Side-chain swaps in a minibinder for a tRNA adenosine deaminase

The starting design is a 64-residue minibinder that lays its helix against a tRNA adenosine deaminase from Actinomycetota.

Target: MSTNEVLESPVDFAFAAWHEDGRWVVNPLPLDLADDIDALIKELQHEAQNGGAICLMSINDECFIAIRVLGEDVRILVSDVVMATEWPIAAEALDRLGFPMPDADDDDQLAGDAGIFSDLGFSAMEMAALCDDMELFPDEQLEAIAHRLGFGTEFENFLDFSSR

Starting binder: PPRYGIAIPSTRADPERDVRFDVTFRGVSFVVFAEKLTRTEAALVAFLIKRALRRLHEELEAAR

Folding the sequences together gives this model.
Amino acid sequence: MSTNEVLESPVDFAFAAWHEDGRWVVNPLPLDLADDIDALIKELQHEAQNGGAICLMSINDECFIAIRVLGEDVRILVSDVVMATEWPIAAEALDRLGFPMPDADDDDQLAGDAGIFSDLGFSAMEMAALCDDMELFPDEQLEAIAHRLGFGTEFENFLDFSSR
Amino acid sequence: PPRYGIAIPSTRADPERDVRFDVTFRGVSFVVFAEKLTRTEAALVAFLIKRALRRLHEELEAAR
């Protein structure tokens, strides 16, 4: 370990989702994988058979990051770019997108591919509206995504810590 | 174990430990103890505590 400079990850939770044999599979991602977007993408590409894989993560109860791999295609969405001024994982995602680093007092806005799930029934316009909804926390936004894509129950089970 | 799950990180240095969550909610401080949590589990528990308190705050505000 480097020194005591190891900071707690701002990732509240992360999971991978993919379609397997006509069903969605949702598996938790450990924080050490979720802290390194490059390693995460590589792992998702390794697991991505039969239509790819999705990662959804909540960052400090303030924003979400969505990553989708489909063969060689990698799509990334950050729900609120201003969070990159607070959280290195969000800054890393913006850097991969080529999105300029915002100032902390800039307007909230998404970055990346709002159409990340459009072929799965969550249109770019719906995604933009979801990210703009200031009354929703990231887990609520991710819940809406999970339900629309068809793995809402699996998402709720993933958050049910008592089943562990 | 899932056949196609992401299982690699469980072989990592993510040991279980007893964890203490120090919580402050509406001016009141209290402590939650949990035994034998990995770092990943501790983060999820911390999130679930935050979400539960968020929901409680909303209920208390609605009751005014």

Along that helix, binder R39, T40 and A43 meet target L31, while L44 and its neighbours rest on target F161. Binder F47, K50, R51 and R54 face a stretch that includes the target's acidic D12, D61 and D139. All structures and outcomes here are computed predictions, not measurements. Every swap is in the binder and is judged against the current lead, the best design so far.

Step 1. P9, in the first strand, rests on target P30. Would we regret ordering P9→D? Result: No, predicted binding improves, and this becomes the current lead. D9 finds no lasting partner, but the binder shifts, and its R3 now reaches target F137 and the backbone of M134 and L136. The gain may come from that repositioning.

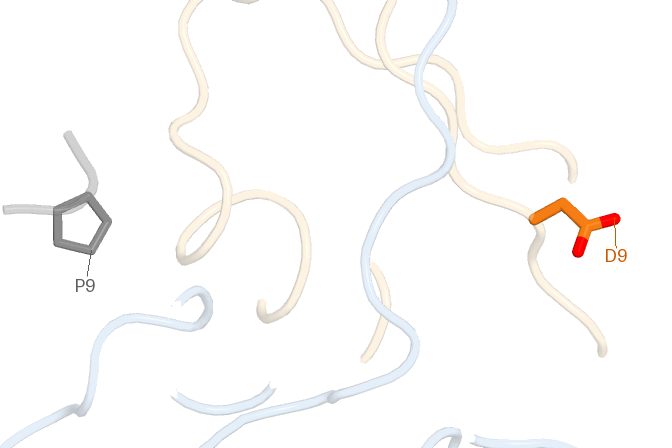
P9→D, with the old binder laid onto the new pose and no target residue near enough to draw; close-ups show old side chains gray, new ones orange and target residues blue. Throughout, dashed lines are the polar contacts of just the one model drawn; the description keeps to bonds found in a majority of the models.

Step 2. Binder S29 has no stable contact, L44 touches target F161, and F47 lies against target D12, F13, D139 and L159. Would S29→P, L44→F and F47→Y together help or hurt? Result: They help in the prediction, and all are kept. F44 spreads across target F13, F158, L159 and F161, while Y47 adds a hydrogen bond to D139. Fuller hydrophobic packing and a well-placed hydroxyl are plausible reasons, though no swap is tested alone.

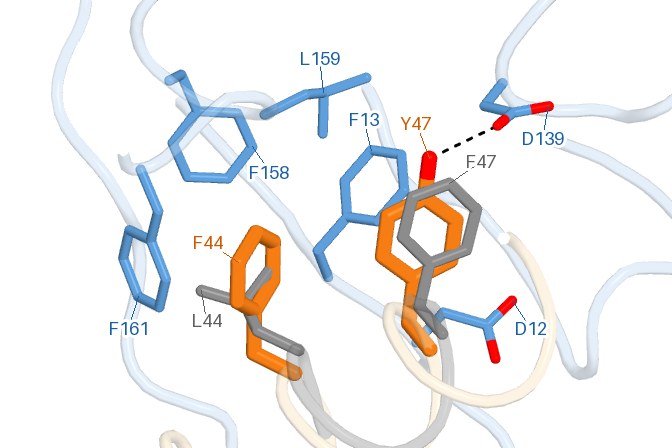
F47→Y and L44→F beside target D12, F13, D139, F158, L159 and F161.

Step 3. Neither R17, in the second strand, nor F33, in the third, holds onto the target. Is the binder worse after R17→G and F33→Y? Result: No, it is predicted to bind better, and both carry forward. The new residues make no lasting contact either, but backbone pairing with target L7 passes from binder S10 to T11, which also hydrogen-bonds to target E8. The benefit may be indirect.

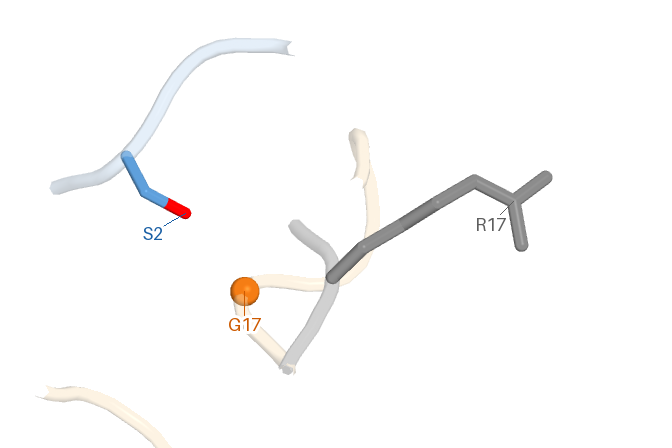
R17→G near target S2.

Step 4. Loop residue R3 touches target F137 and hydrogen-bonds to the L136 backbone. Helix residue R54 also touches F137 and forms salt bridges with target D61 and D139. Do R3→E and R54→I lose or gain affinity? Result: Predicted affinity falls sharply, and no reliable pose emerges. Removing two positive charges and adding a negative one probably suits this acidic surface poorly.

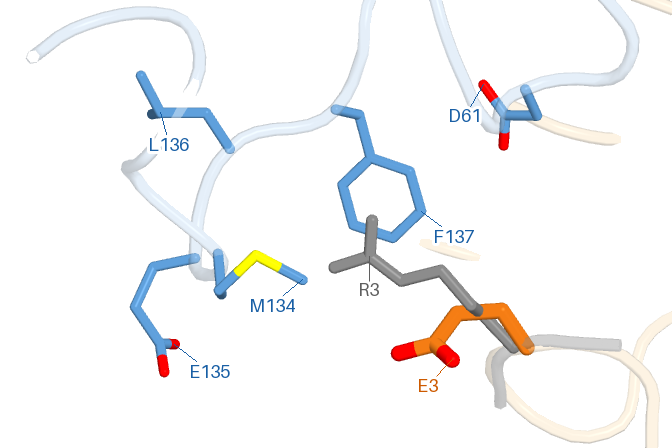
R3→E, overlaid on the earlier pose, with target D61, M134, E135, L136 and F137.

Step 5. Y47 covers target D12, F13, D139 and L159 and hydrogen-bonds to D139. Would Y47→E give us a better binder? Result: No, a far worse one by prediction, with no dependable placement. Glutamate likely fails twice, giving up the ring's packing and bringing negative charge between two aspartates.

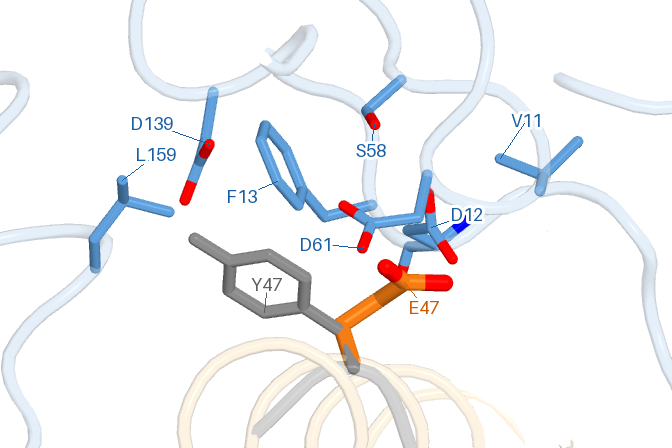
Y47→E, overlaid on the earlier pose, with target D12, F13, D139 and L159.

Step 6. R3 still touches target L136 and F137, while loop residue L37 has no regular partner. Would we be sorry to order R3→K with L37→N? Result: Probably, as computed binding gets much worse. Neither new residue engages the target, the pose moves, and binder T11 loses target L7 and E8. That lost pairing may matter, but we cannot say which swap causes it.

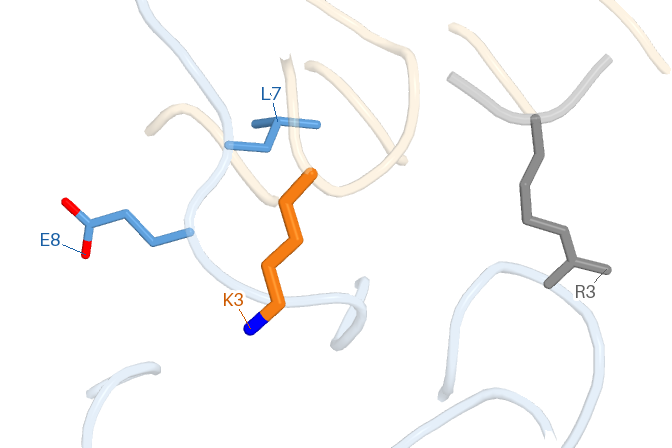
R3→K, with the old binder laid onto the new pose, and target L7 and E8.

Step 7. D9 grazes target E8, K36 has no stable contact, and T40 lies on target P30 and L31, hydrogen-bonding to the L31 backbone. Do D9→E, K36→R and T40→A help or hurt? Result: They hurt predicted binding. A40 still touches L31 but has no hydroxyl for the hydrogen bond, and binder T11 again lets go of target L7 and E8. Either loss could contribute.

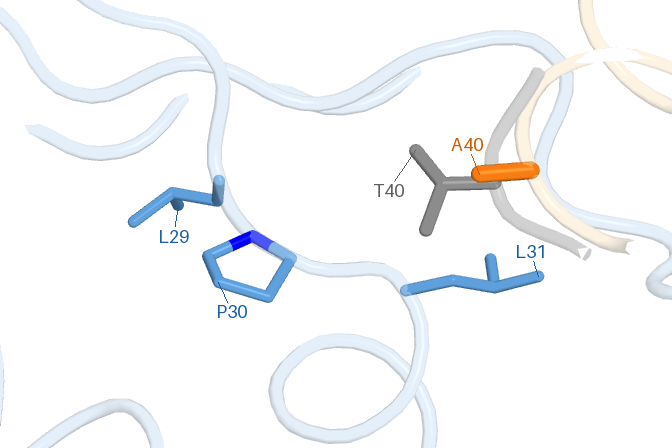
T40→A beside target L29, P30 and L31.

Step 8. On the helix, F44 sits against target F13, L159 and F161, R54 bridges target D61 and D139, and E58 brushes target F137. Is the binder worse after F44→I, R54→F and E58→R? Result: Yes, much worse in the model, which cannot place it with confidence. Losing both an aromatic ring at 44 and the salt bridges at 54 is a likely cause, and the new arginine at 58 does not rescue the set.

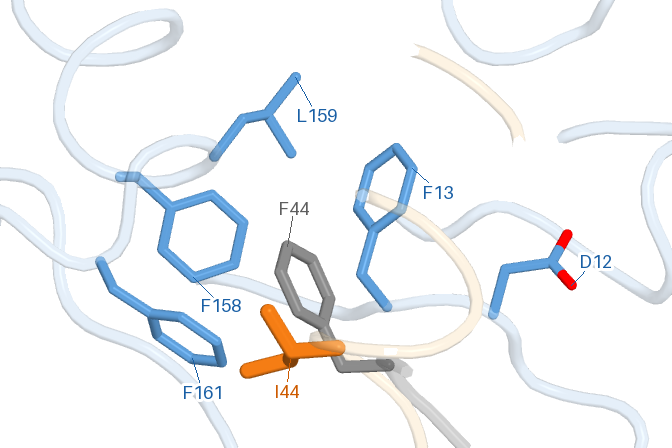
F44→I beside target D12, F13, F158, L159 and F161.

Step 9. R3 and R54 flank target F137, with R54 paired to the two aspartates. Binder A13 touches target L7 and pairs its backbone with target E5. Is affinity lost or gained with R3→M, A13→E and R54→L? Result: A great deal of predicted affinity is lost, and the pose is uncertain. Leucine cannot form salt bridges, and a glutamate at 13 may sit badly beside the target's acidic N-terminal segment.

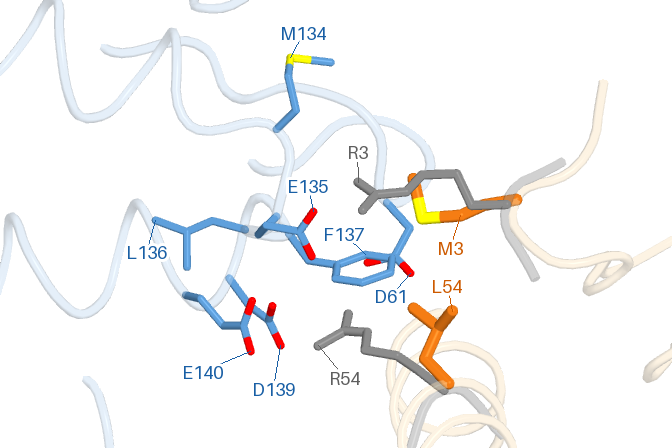
R54→L and R3→M, overlaid on the earlier pose, with target D61, L136, F137 and D139.

Step 10. Loop residue P15 skims target S2 and N4, and K36 has no steady partner. Would P15→F with K36→Y make a better binder? Result: No, a roughly equivalent one by prediction, so the current lead stays. F15 only brushes target M1 and S2, and Y36 finds nothing to hold. These rings seem too peripheral to add useful packing.

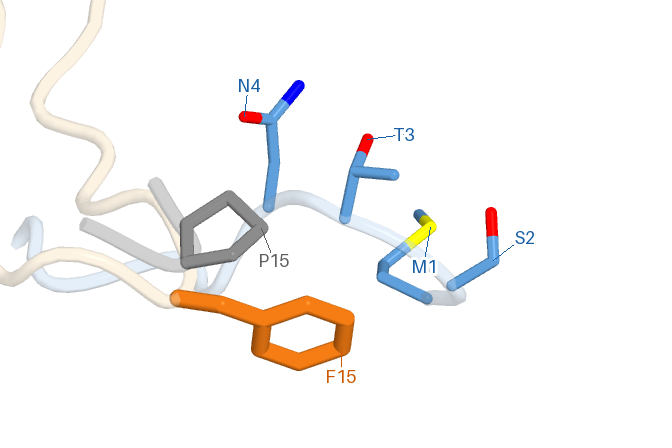
P15→F near target M1, S2, T3 and N4.

Step 11. P15 lightly meets the target's N-terminus, while F44 nestles among target F13, L159 and F161. Would we regret P15→A with F44→R? Result: Probably, since modelled binding weakens. A15 grazes target T3. R44 keeps the old contacts, reaches F158 and hydrogen-bonds to the target backbone, and binder R51 gains a salt bridge to target D160. Added contacts do not explain a loss, but burying a charge among hydrophobic side chains might.

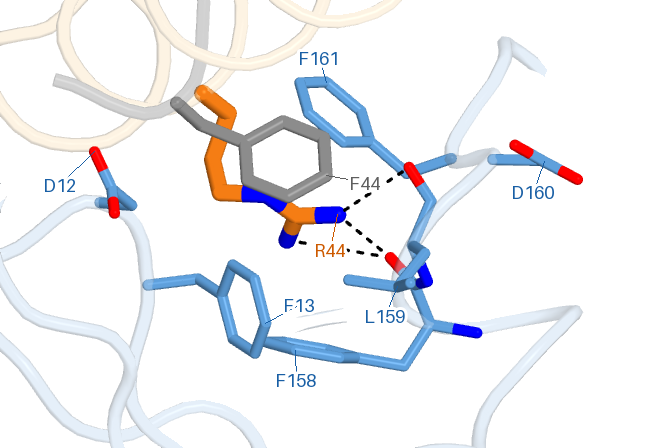
F44→R beside target F13, F158, L159, D160 and F161.

Step 12. G17 has no lasting contact, while F44 and Y47 share target F13 and L159. Would G17→L, F44→W and Y47→Q help or hurt? Result: They hurt badly in the prediction, leaving no trustworthy pose. Tryptophan may be too bulky and glutamine lacks the ring, but their effects cannot be separated from that of replacing the glycine.

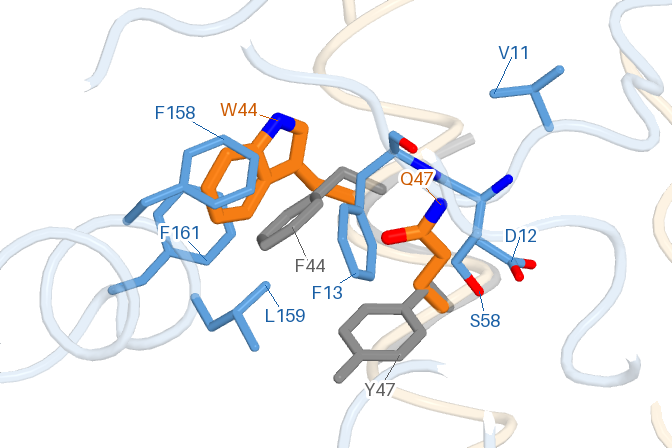
Y47→Q and F44→W, overlaid on the earlier pose, with target D12, F13, F158, L159 and F161.

Step 13. R3 contacts target L136 and F137, and loop residue E35 has no stable partner. Is the binder worse after R3→F and E35→P? Result: No, it is predicted to bind better and becomes the current lead. Neither new residue holds the target, but binder P1 now lies against target E62 and F137, and binder P2 against target E135. The binder's N-terminus may simply settle better. Arginine at 3 is evidently dispensable, so its loss alone is unlikely to explain the earlier setbacks.

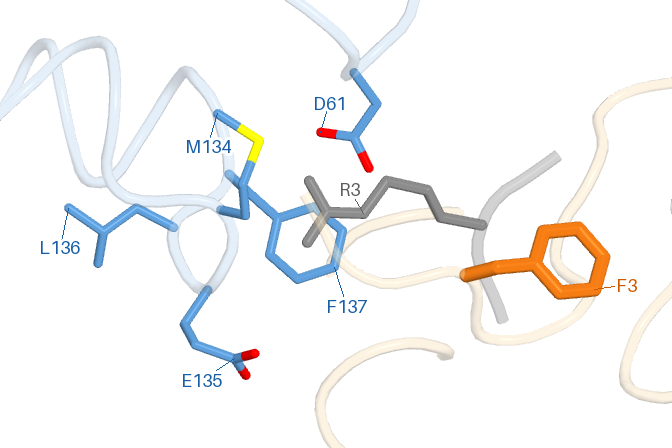
R3→F near target D61, M134, E135, L136 and F137.

Step 14. R51 only brushes target D139 and L159, whereas R54 bridges D61 and D139. Do R51→T and R54→I lose or gain affinity? Result: They lose heavily by prediction, with no convincing pose. The helix gives up two positive charges facing an acidic patch, which probably costs it its anchor there.

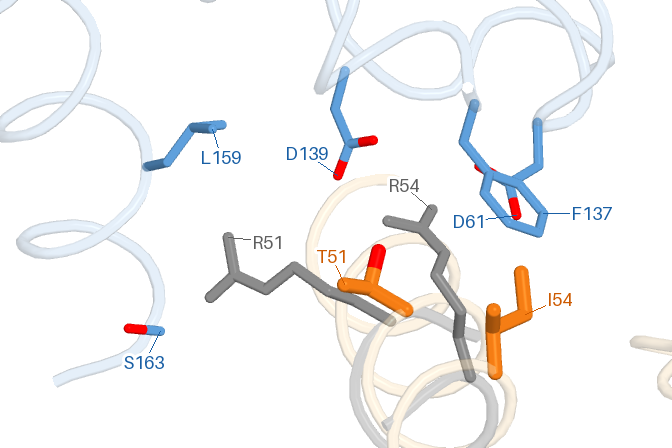
R54→I and R51→T, overlaid on the earlier pose, with target D61, F137, D139 and L159.

Step 15. R54 lies on target F137 while pairing with both aspartates. Would R54→Q alone give a better binder? Result: No, the predicted binder is far worse and cannot be placed reliably. Glutamine can donate hydrogen bonds but is shorter and neutral, which suggests that this site needs arginine's charge and reach.

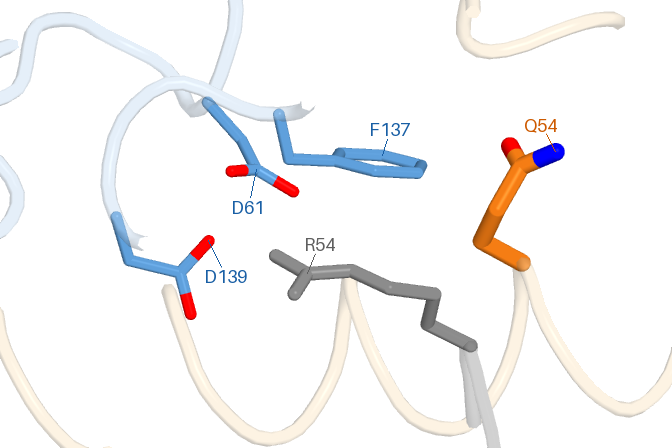
R54→Q beside target D61, F137 and D139.

Step 16. R51 makes only glancing contact with target D139 and L159. Is R51→D an order we would regret? Result: Very likely, for computed binding drops steeply and the pose is in doubt. Aspartate probably repels target D139, and it is also a poor helix former. Even a lightly touching position can matter.

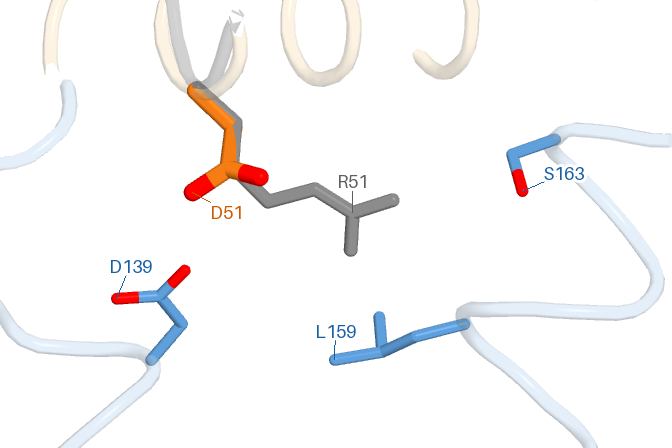
R51→D, overlaid on the earlier pose, with target D139, L159 and S163.

Step 17. R54 both packs with target F137 and bonds to D61 and D139. Would R54→Y help or hurt? Result: It hurts predicted binding severely, and no firm pose is found. A ring might stack on F137, but that apparently cannot replace the salt bridges.

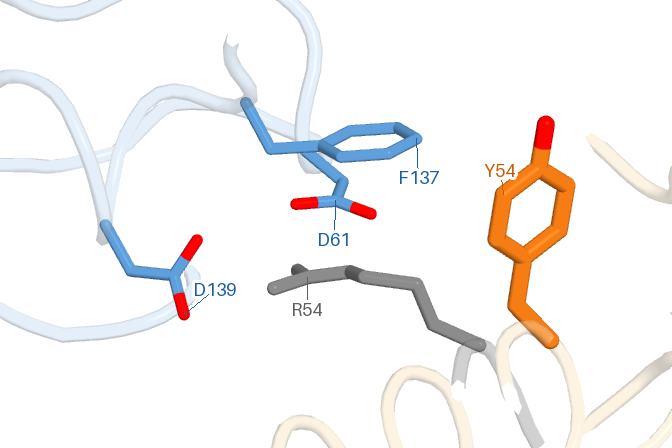
R54→Y beside target D61, F137 and D139.

The best design comes from step 13 and carries R3→F, P9→D, R17→G, S29→P, F33→Y, E35→P, L44→F and F47→Y. It is predicted to bind far better than the start, with a confidently modelled interface.

Final binder: PPFYGIAIDSTRADPEGDVRFDVTFRGVPFVVYAPKLTRTEAAFVAYLIKRALRRLHEELEAAR

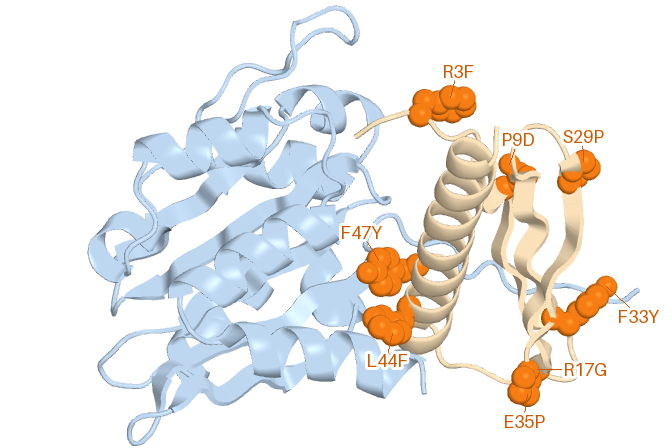
The final complex, with the target pale blue, the binder pale orange and side chains that differ from the start as orange spheres.

What does this target want? The predictions favor positive charge facing its acidic patch: binder R54 between target D61 and D139, with R51 nearby. K50 pairs with target D12, though it is never varied. They favor tyrosine at 47, packing on target F13 and L159 and hydrogen-bonding to D139, and phenylalanine at 44 against target F13, F158 and L159, although 44 is only ever changed alongside other positions.

Around this core, the favored designs keep binder R39 and T40 by target L31 and pair the backbones of binder T11 and A13 with target L7 and E5. The best also rests its N-terminal prolines on target F137. The predictions argue against acids at 47 or 51, neutral replacements at 54 and, more tentatively, a buried charge at 44.